Biochemist: The site on this ArsR-family transcriptional regulator from Anoxynatronum mixes nonpolar side chains with glutamines, histidines and exposed backbone. How does a nanobody cover the greasy parts while satisfying the polar groups?

Target: MPHNSDNTTMIQLQQAADLLKAMGHPVRLCILKRLTDRGVTNVQQLQHCLSVPQSTVSQHLAVLRNAGIIQGQRQGLEIHYQIIHPQVPALIHQLQLSMNDDSSP

Starting nanobody: QVQLVESGGGLVQVGGSLRLSCVVSGSISRLDLMGWYRQAPGKRREMVADILDNGSTYYAGSVKGRFTISRDNAKKTSYLQMNNVKPEDTGVYYCRLIVKESYWGQGTQVTVSS

Predicted starting complex, target first:
């Protein structure tokens, strides 16, 4: 007879797969690396990742937000984003990503 | 509700040491990721160190080998041991907790003087 722990394991595997699918894009990995390094940032600061249009950055932010990975909060005229998923910074650390000109504002 | 309170900041001489503490209080059953960030005047907030529930640690390159993050889950506390401090370590140090939401402390000032 299967264990109840077998069902729990499959749920955990599905959740991990869904997380990895949501992260699995160069623009989204760039966004997540920036958010890991800075803690909180806005769309303009994120545009340095891949020289893509702001609308493209916003589309990828929506994917990450809908997956429960990031949260946005309005501060004045800007929306500031931060990671809210506790496993994501660890995953980003393990990828050992290096990004040029990371010191730019 | 969850609160994070930093302590241990203050004035320290170049080459000196300082230990920061962050106590988590409130109704929270897990302490998944605990971290430290800092913000110098005129600069953006930057990661200093992260520590996971399993004890794995990660450091910004600028502090690796000089700073050590640790945690005491029984006391719901994280620590940042700052050794061989440099003027560029001056700033407000914030602790952070991520458990399906992100929580920040109010910050504690660290000033490194020559």

Structural biologist: Every structure and outcome here comes from prediction, with nothing measured. Numbering runs sequentially along each chain, without an antibody scheme. The nanobody starts with CDR1 and CDR3 around the target's Ile84–Pro86 loop, CDR2 on the helix bearing Ala90 and His93, and its framework along target residues Thr36 to Val40. Each mutant is compared with the parent, the best design so far.

Biochemist: What happens with valine in place of Tyr58 in CDR2, plus serine in place of Arg96 and aspartate in place of Ser102 in CDR3?

Structural biologist: The modelled interface deteriorates sharply. In the parent, Tyr58 lies against target His93 and hydrogen-bonds to Gln94, while Arg96 and Ser102 both bond to target Gln82. The mutant has no reliable placement, so the damage cannot be apportioned.

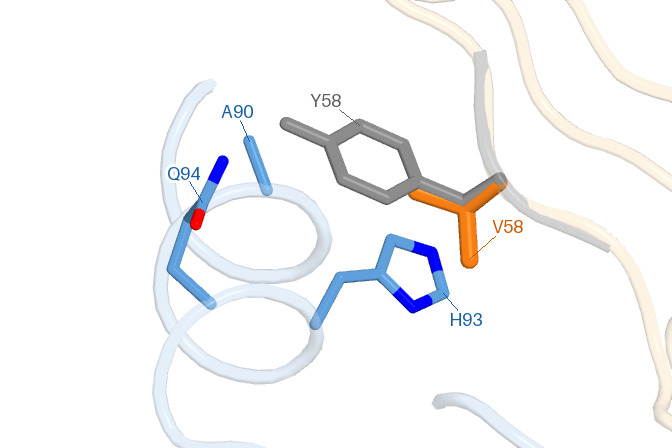
Valine in place of Tyr58, overlaid on the parent's pose near target Ala90, His93 and Gln94, with the old side chain gray, the new orange and the target blue. Throughout, dashed lines are the polar contacts of just the one model drawn; only those that persist from model to model count as bonds in the text.

Biochemist: And methionine in place of Leu33 in CDR1, threonine in place of Glu101 and histidine in place of Ser102?

Structural biologist: The modelled interaction gets weaker. His102 adds a hydrogen bond to target Gln71, and Thr101 stays peripheral. But Met33 covers only target Pro89, where leucine also covered Pro86, a loss that may outweigh the new bond.

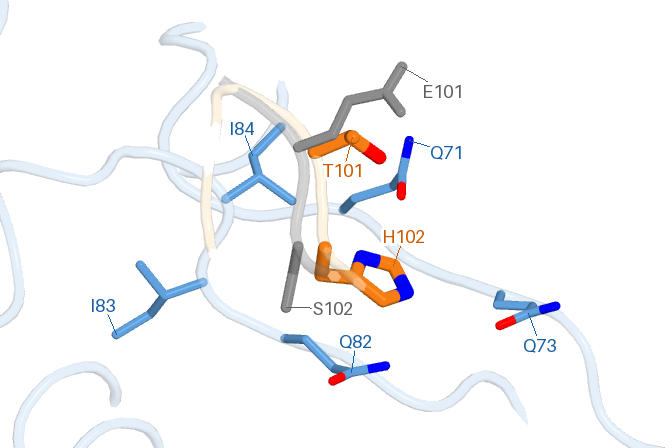
Histidine in place of Ser102 and threonine in place of Glu101, near target Gln71, Gln82 and Ile84.

Biochemist: What about serine in place of Tyr58, with phenylalanine in place of Val99 in CDR3?

Structural biologist: A much weaker modelled interaction results, with no dependable pose. Val99 only grazed the target, whereas Tyr58 covered its His93. Removing that ring again is my suspicion, though the bulky phenylalanine could contribute.

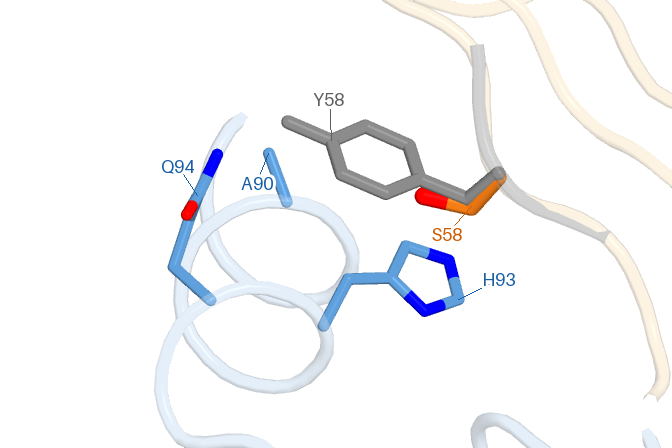
Serine in place of Tyr58, overlaid on the parent's pose near target Ala90, His93 and Gln94.

Biochemist: Within CDR2, asparagine in place of Asp50 and lysine in place of Leu52?

Structural biologist: The modelled interface deteriorates greatly, and the pose becomes uncertain. Asp50 hydrogen-bonded to target His93, and Leu52 rested on target Ala90. Neutralizing that acceptor or putting a charge against a methyl group could each be costly.

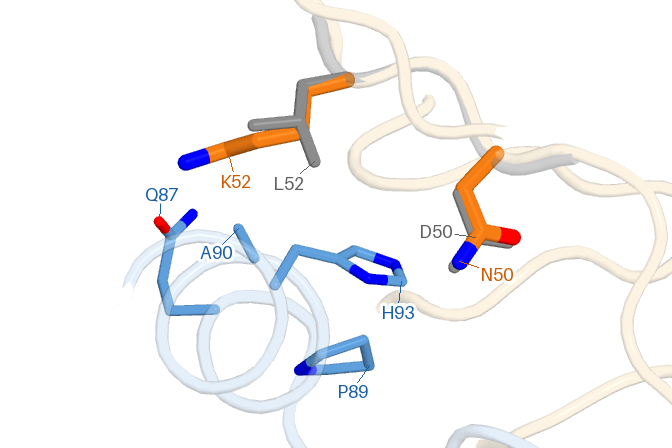
Asparagine in place of Asp50 and lysine in place of Leu52, overlaid on the parent's pose near target Ala90 and His93.

Biochemist: Suppose we put methionine in place of Leu52, leucine in place of Ile98 in CDR3 and aspartate in place of Glu101.

Structural biologist: The modelled interface improves, and this becomes the parent. Met52 still covers target Ala90, and Asp101 hardly engages. Leu98 keeps target Ile84 and Pro86, trading His85 for Ile83 and Pro89. Better nonpolar packing may offset two lost hydrogen bonds, Arg96 to target Gln82 and Lys100 to target Ile84, but no mutation is isolated.

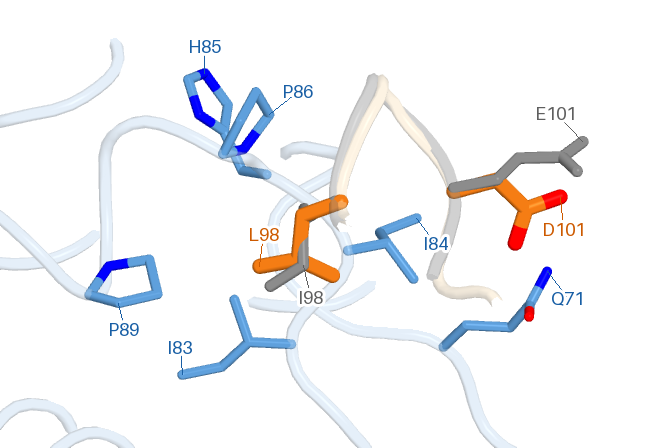
Leucine in place of Ile98 and aspartate in place of Glu101, near target Ile83, Ile84, Pro86 and Pro89.

Biochemist: How about serine in place of Asp32 in CDR1, lysine in place of Arg96 and isoleucine in place of Leu98?

Structural biologist: That weakens the modelled interaction. Ser32 still meets target Pro86, but Lys96 bonds to the target backbone at Gly39 instead of Ile83, and Ile98 gives up Pro89 for His85. Framework Trp104 also leaves target Val40. Any of these might matter.

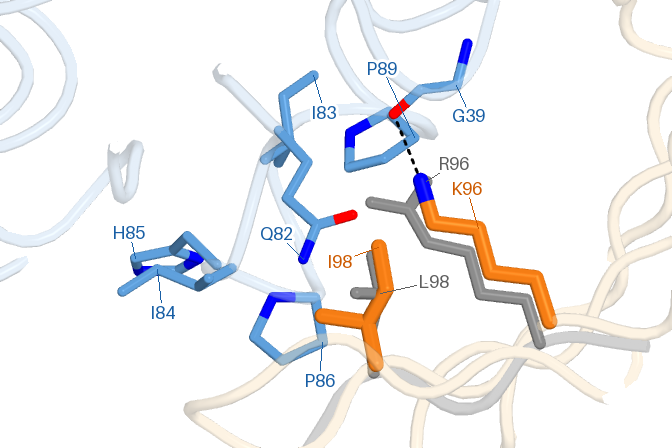
Isoleucine in place of Leu98 and lysine in place of Arg96, near target Gly39, Ile83, His85 and Pro89.

Biochemist: And glutamate in place of Asp101, with alanine in place of Ser102?

Structural biologist: The modelled interaction gets stronger, so both carry forward in a new parent. Glu101 merely brushes target Ile84. Ala102 sits against target Gln82 without serine's hydrogen bond, and Arg96 loses its bond to target Ile83. Meanwhile the nanobody's Leu33, Met47 and Tyr58 gain packing on target Pro86, His93 and Gln94, respectively, suggesting that it settles more snugly.

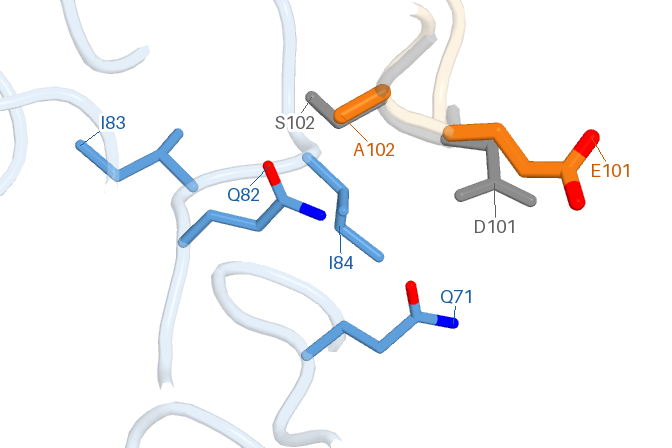
Alanine in place of Ser102 and glutamate in place of Asp101, near target Gln82 and Ile84.

Biochemist: What do asparagine in place of Asp32 and asparagine in place of Asp50 do?

Structural biologist: They make the modelled interaction far weaker, leaving no trustworthy pose. Asp32 lay against target Pro86, and Asp50 bonded to target His93. The amides preserve size, so charge or hydrogen-bonding pattern probably matters at one position or both.

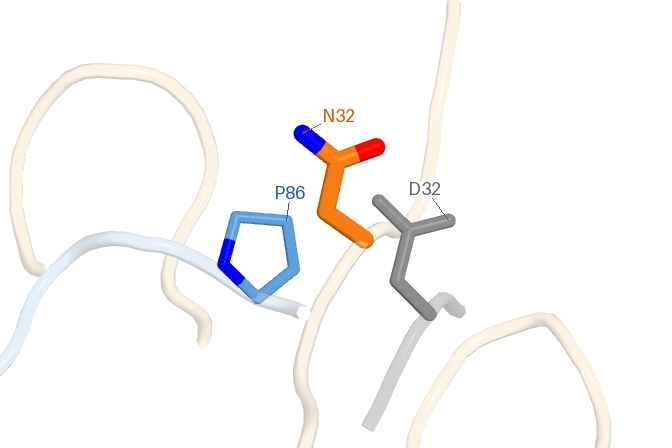
Asparagine in place of Asp32, beside target Pro86.

Biochemist: Then leucine in place of Asp32 and glutamine in place of Asp50?

Structural biologist: Again the modelled interface deteriorates severely, without a settled pose. Leucine could in principle suit target Pro86, but glutamine removes the carboxylate facing target His93. Losing Asp50 is a recurring suspect, though it never changes alone.

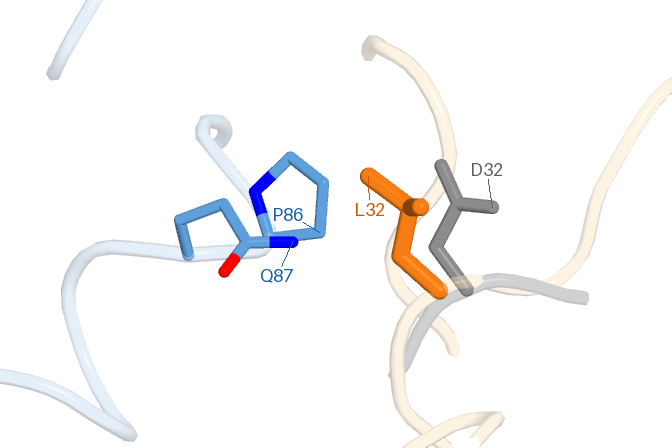
Leucine in place of Asp32, overlaid on the parent's pose near target Pro86 and Gln87.

Biochemist: In CDR3, isoleucine in place of Leu98 and glycine in place of Lys100?

Structural biologist: The modelled interface is essentially unchanged, and the parent stays. Ile98 again swaps target Pro89 for His85. Gly100 loses lysine's packing on target Pro86 but keeps the backbone hydrogen bond to Ile84, which the parent has regained. That bond needs no side chain, which may explain the tolerance.

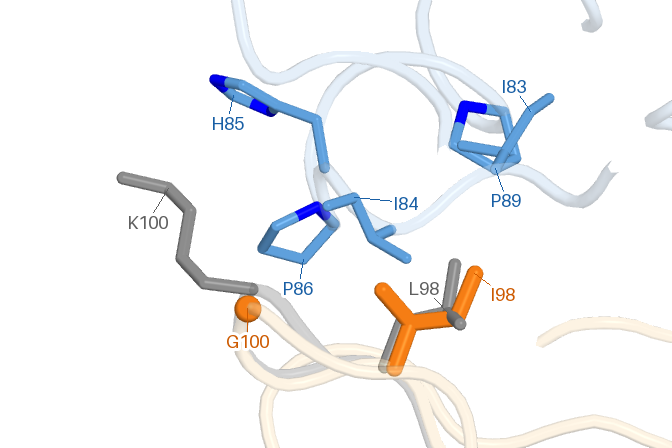
Isoleucine in place of Leu98 and glycine in place of Lys100, along target Ile83 to Pro86.

Biochemist: And those same two mutations, plus tyrosine in place of Met52?

Structural biologist: Now the modelled interaction weakens, which implicates tyrosine, since the pair alone is neutral. Tyr52 keeps target Ala90 and adds hydrogen bonds to the target backbone, yet Leu33 loses target Pro86 and Tyr58 loses target Gln94. The ring may displace its neighbors.

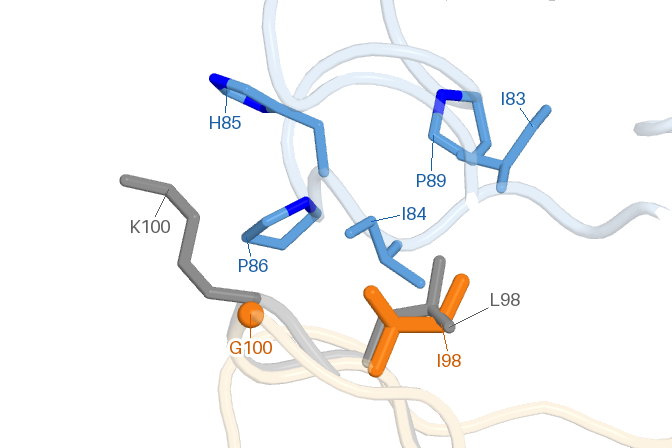
Isoleucine in place of Leu98 and glycine in place of Lys100 in the Tyr52 mutant, along target Ile83 to Pro86.

Biochemist: What of lysine in place of Arg96 and arginine in place of Glu101?

Structural biologist: The modelled interface deteriorates. Arg96 only skimmed target Pro89, and Lys96 finds no consistent partner. Arg101 grazes target Ile84 as glutamate did. The contacts don't explain this result.

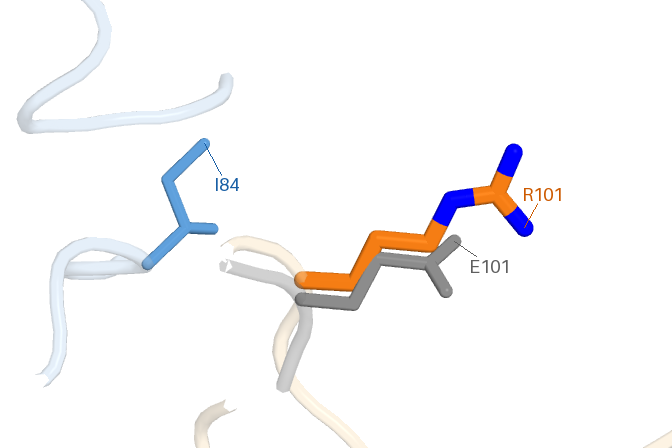
Arginine in place of Glu101, near target Ile84.

Biochemist: Phenylalanine in place of Tyr58 and arginine in place of Lys100?

Structural biologist: The modelled interaction holds about steady, so neither is kept. Phe58 covers target Ala90, His93 and Gln94 just as tyrosine does, suggesting that the ring matters more than the hydroxyl. Arg100 keeps the backbone bond and adds a hydrogen bond to target His85, without net benefit.

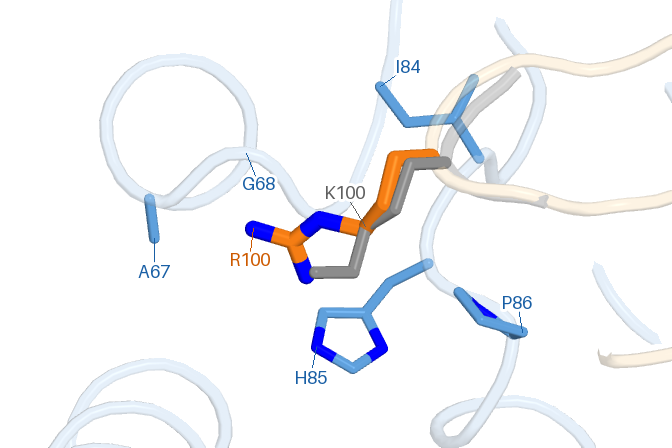
Arginine in place of Lys100, near target Ile84, His85 and Pro86.

Biochemist: How about leucine in place of Asp32, valine in place of Met52 and proline in place of Lys100?

Structural biologist: The modelled interaction gets much weaker. Leu32 still touches target Pro86, but the shorter Val52 scarcely reaches target Ala90. Proline has no backbone NH and restricts the loop, and the bond to target Ile84 disappears. Both losses plausibly contribute.

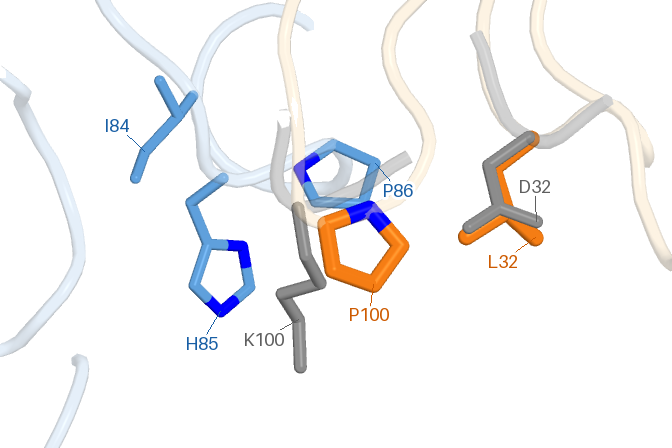
Proline in place of Lys100 and leucine in place of Asp32, near target Ile84, His85 and Pro86.

Biochemist: And isoleucine in place of Met52, isoleucine in place of Leu98 and leucine in place of Ala102?

Structural biologist: There is a large deterioration in the modelled interface. Ile52 and Leu102 keep target Ala90 and Gln82, respectively, but Ile98 loses target Ile83 and Pro89, and Lys100 loses its backbone bond. Since Ile98 is tolerated alongside Gly100, I suspect bulk at 102 or branching at 52.

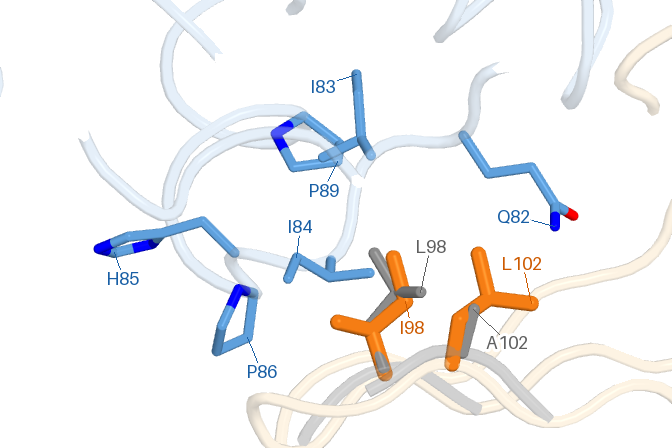
Isoleucine in place of Leu98 and leucine in place of Ala102, near target Gln82, Ile83, Ile84 and Pro89.

Biochemist: What about glutamate in place of Asp32, isoleucine in place of Leu98 and serine in place of Ala102?

Structural biologist: The modelled interaction comes out weaker. Glu32 retains target Pro86, Ser102 bonds to target Gln82 again, and Arg96 gains bonds to the target backbone. However, Ile98 loses target Ile83 and Pro89, and Met47 slips off target His93. The polar gains apparently fail to repay the lost packing.

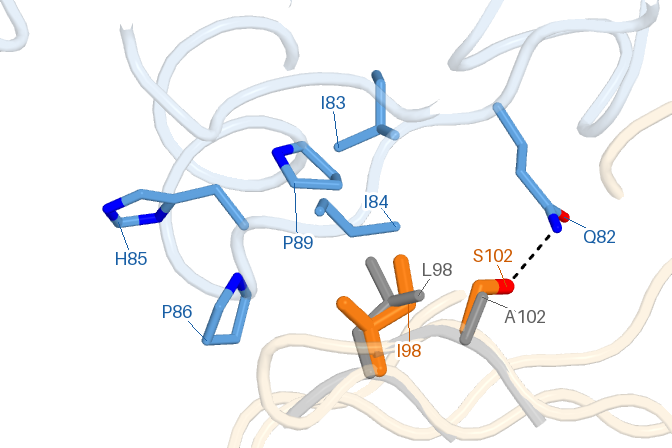
Isoleucine in place of Leu98 and serine in place of Ala102, near target Gln82, Ile83 and Pro89.

Biochemist: Which design is best overall?

Structural biologist: The standing parent, with methionine in place of Leu52, leucine in place of Ile98 and alanine in place of Ser102. Its modelled interface is confidently predicted and greatly improved over the start.

Final nanobody: QVQLVESGGGLVQVGGSLRLSCVVSGSISRLDLMGWYRQAPGKRREMVADIMDNGSTYYAGSVKGRFTISRDNAKKTSYLQMNNVKPEDTGVYYCRLLVKEAYWGQGTQVTVSS

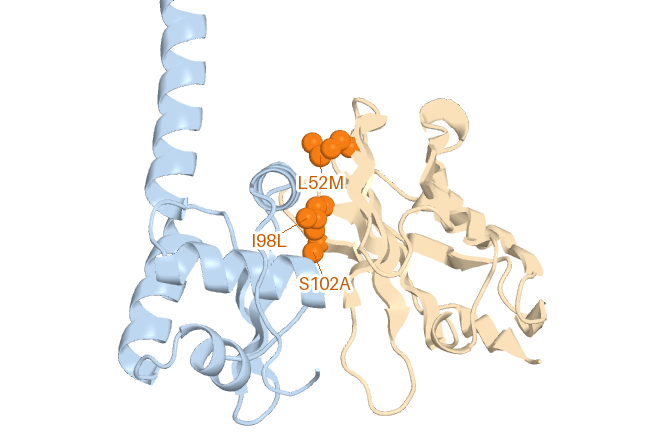
The final complex, with the target pale blue, the nanobody pale orange and side chains differing from the start as orange spheres.

Biochemist: So what does this target want from a binder?

Structural biologist: Mutations come in groups, so individual preferences are inferences. Against the target's helix, the predictions favor an aromatic ring at nanobody position 58, aspartate at 50 facing His93, and flexible, nonpolar methionine at 52 over Ala90. Around the target's Pro86 and Pro89, they favor leucines at 33 and 98, with Asp32 retained. Position 100 should keep its backbone bond to target Ile84, and 102 should stay small beside target Gln82. The unvaried framework residues Tyr37, Met47 and Trp104 supply further hydrogen bonds and packing.

The predictions discourage small residues at 58, amides at 50, lysine or tyrosine at 52, lysine at 96, proline at 100, and extra hydrogen bonds gained at the expense of close packing.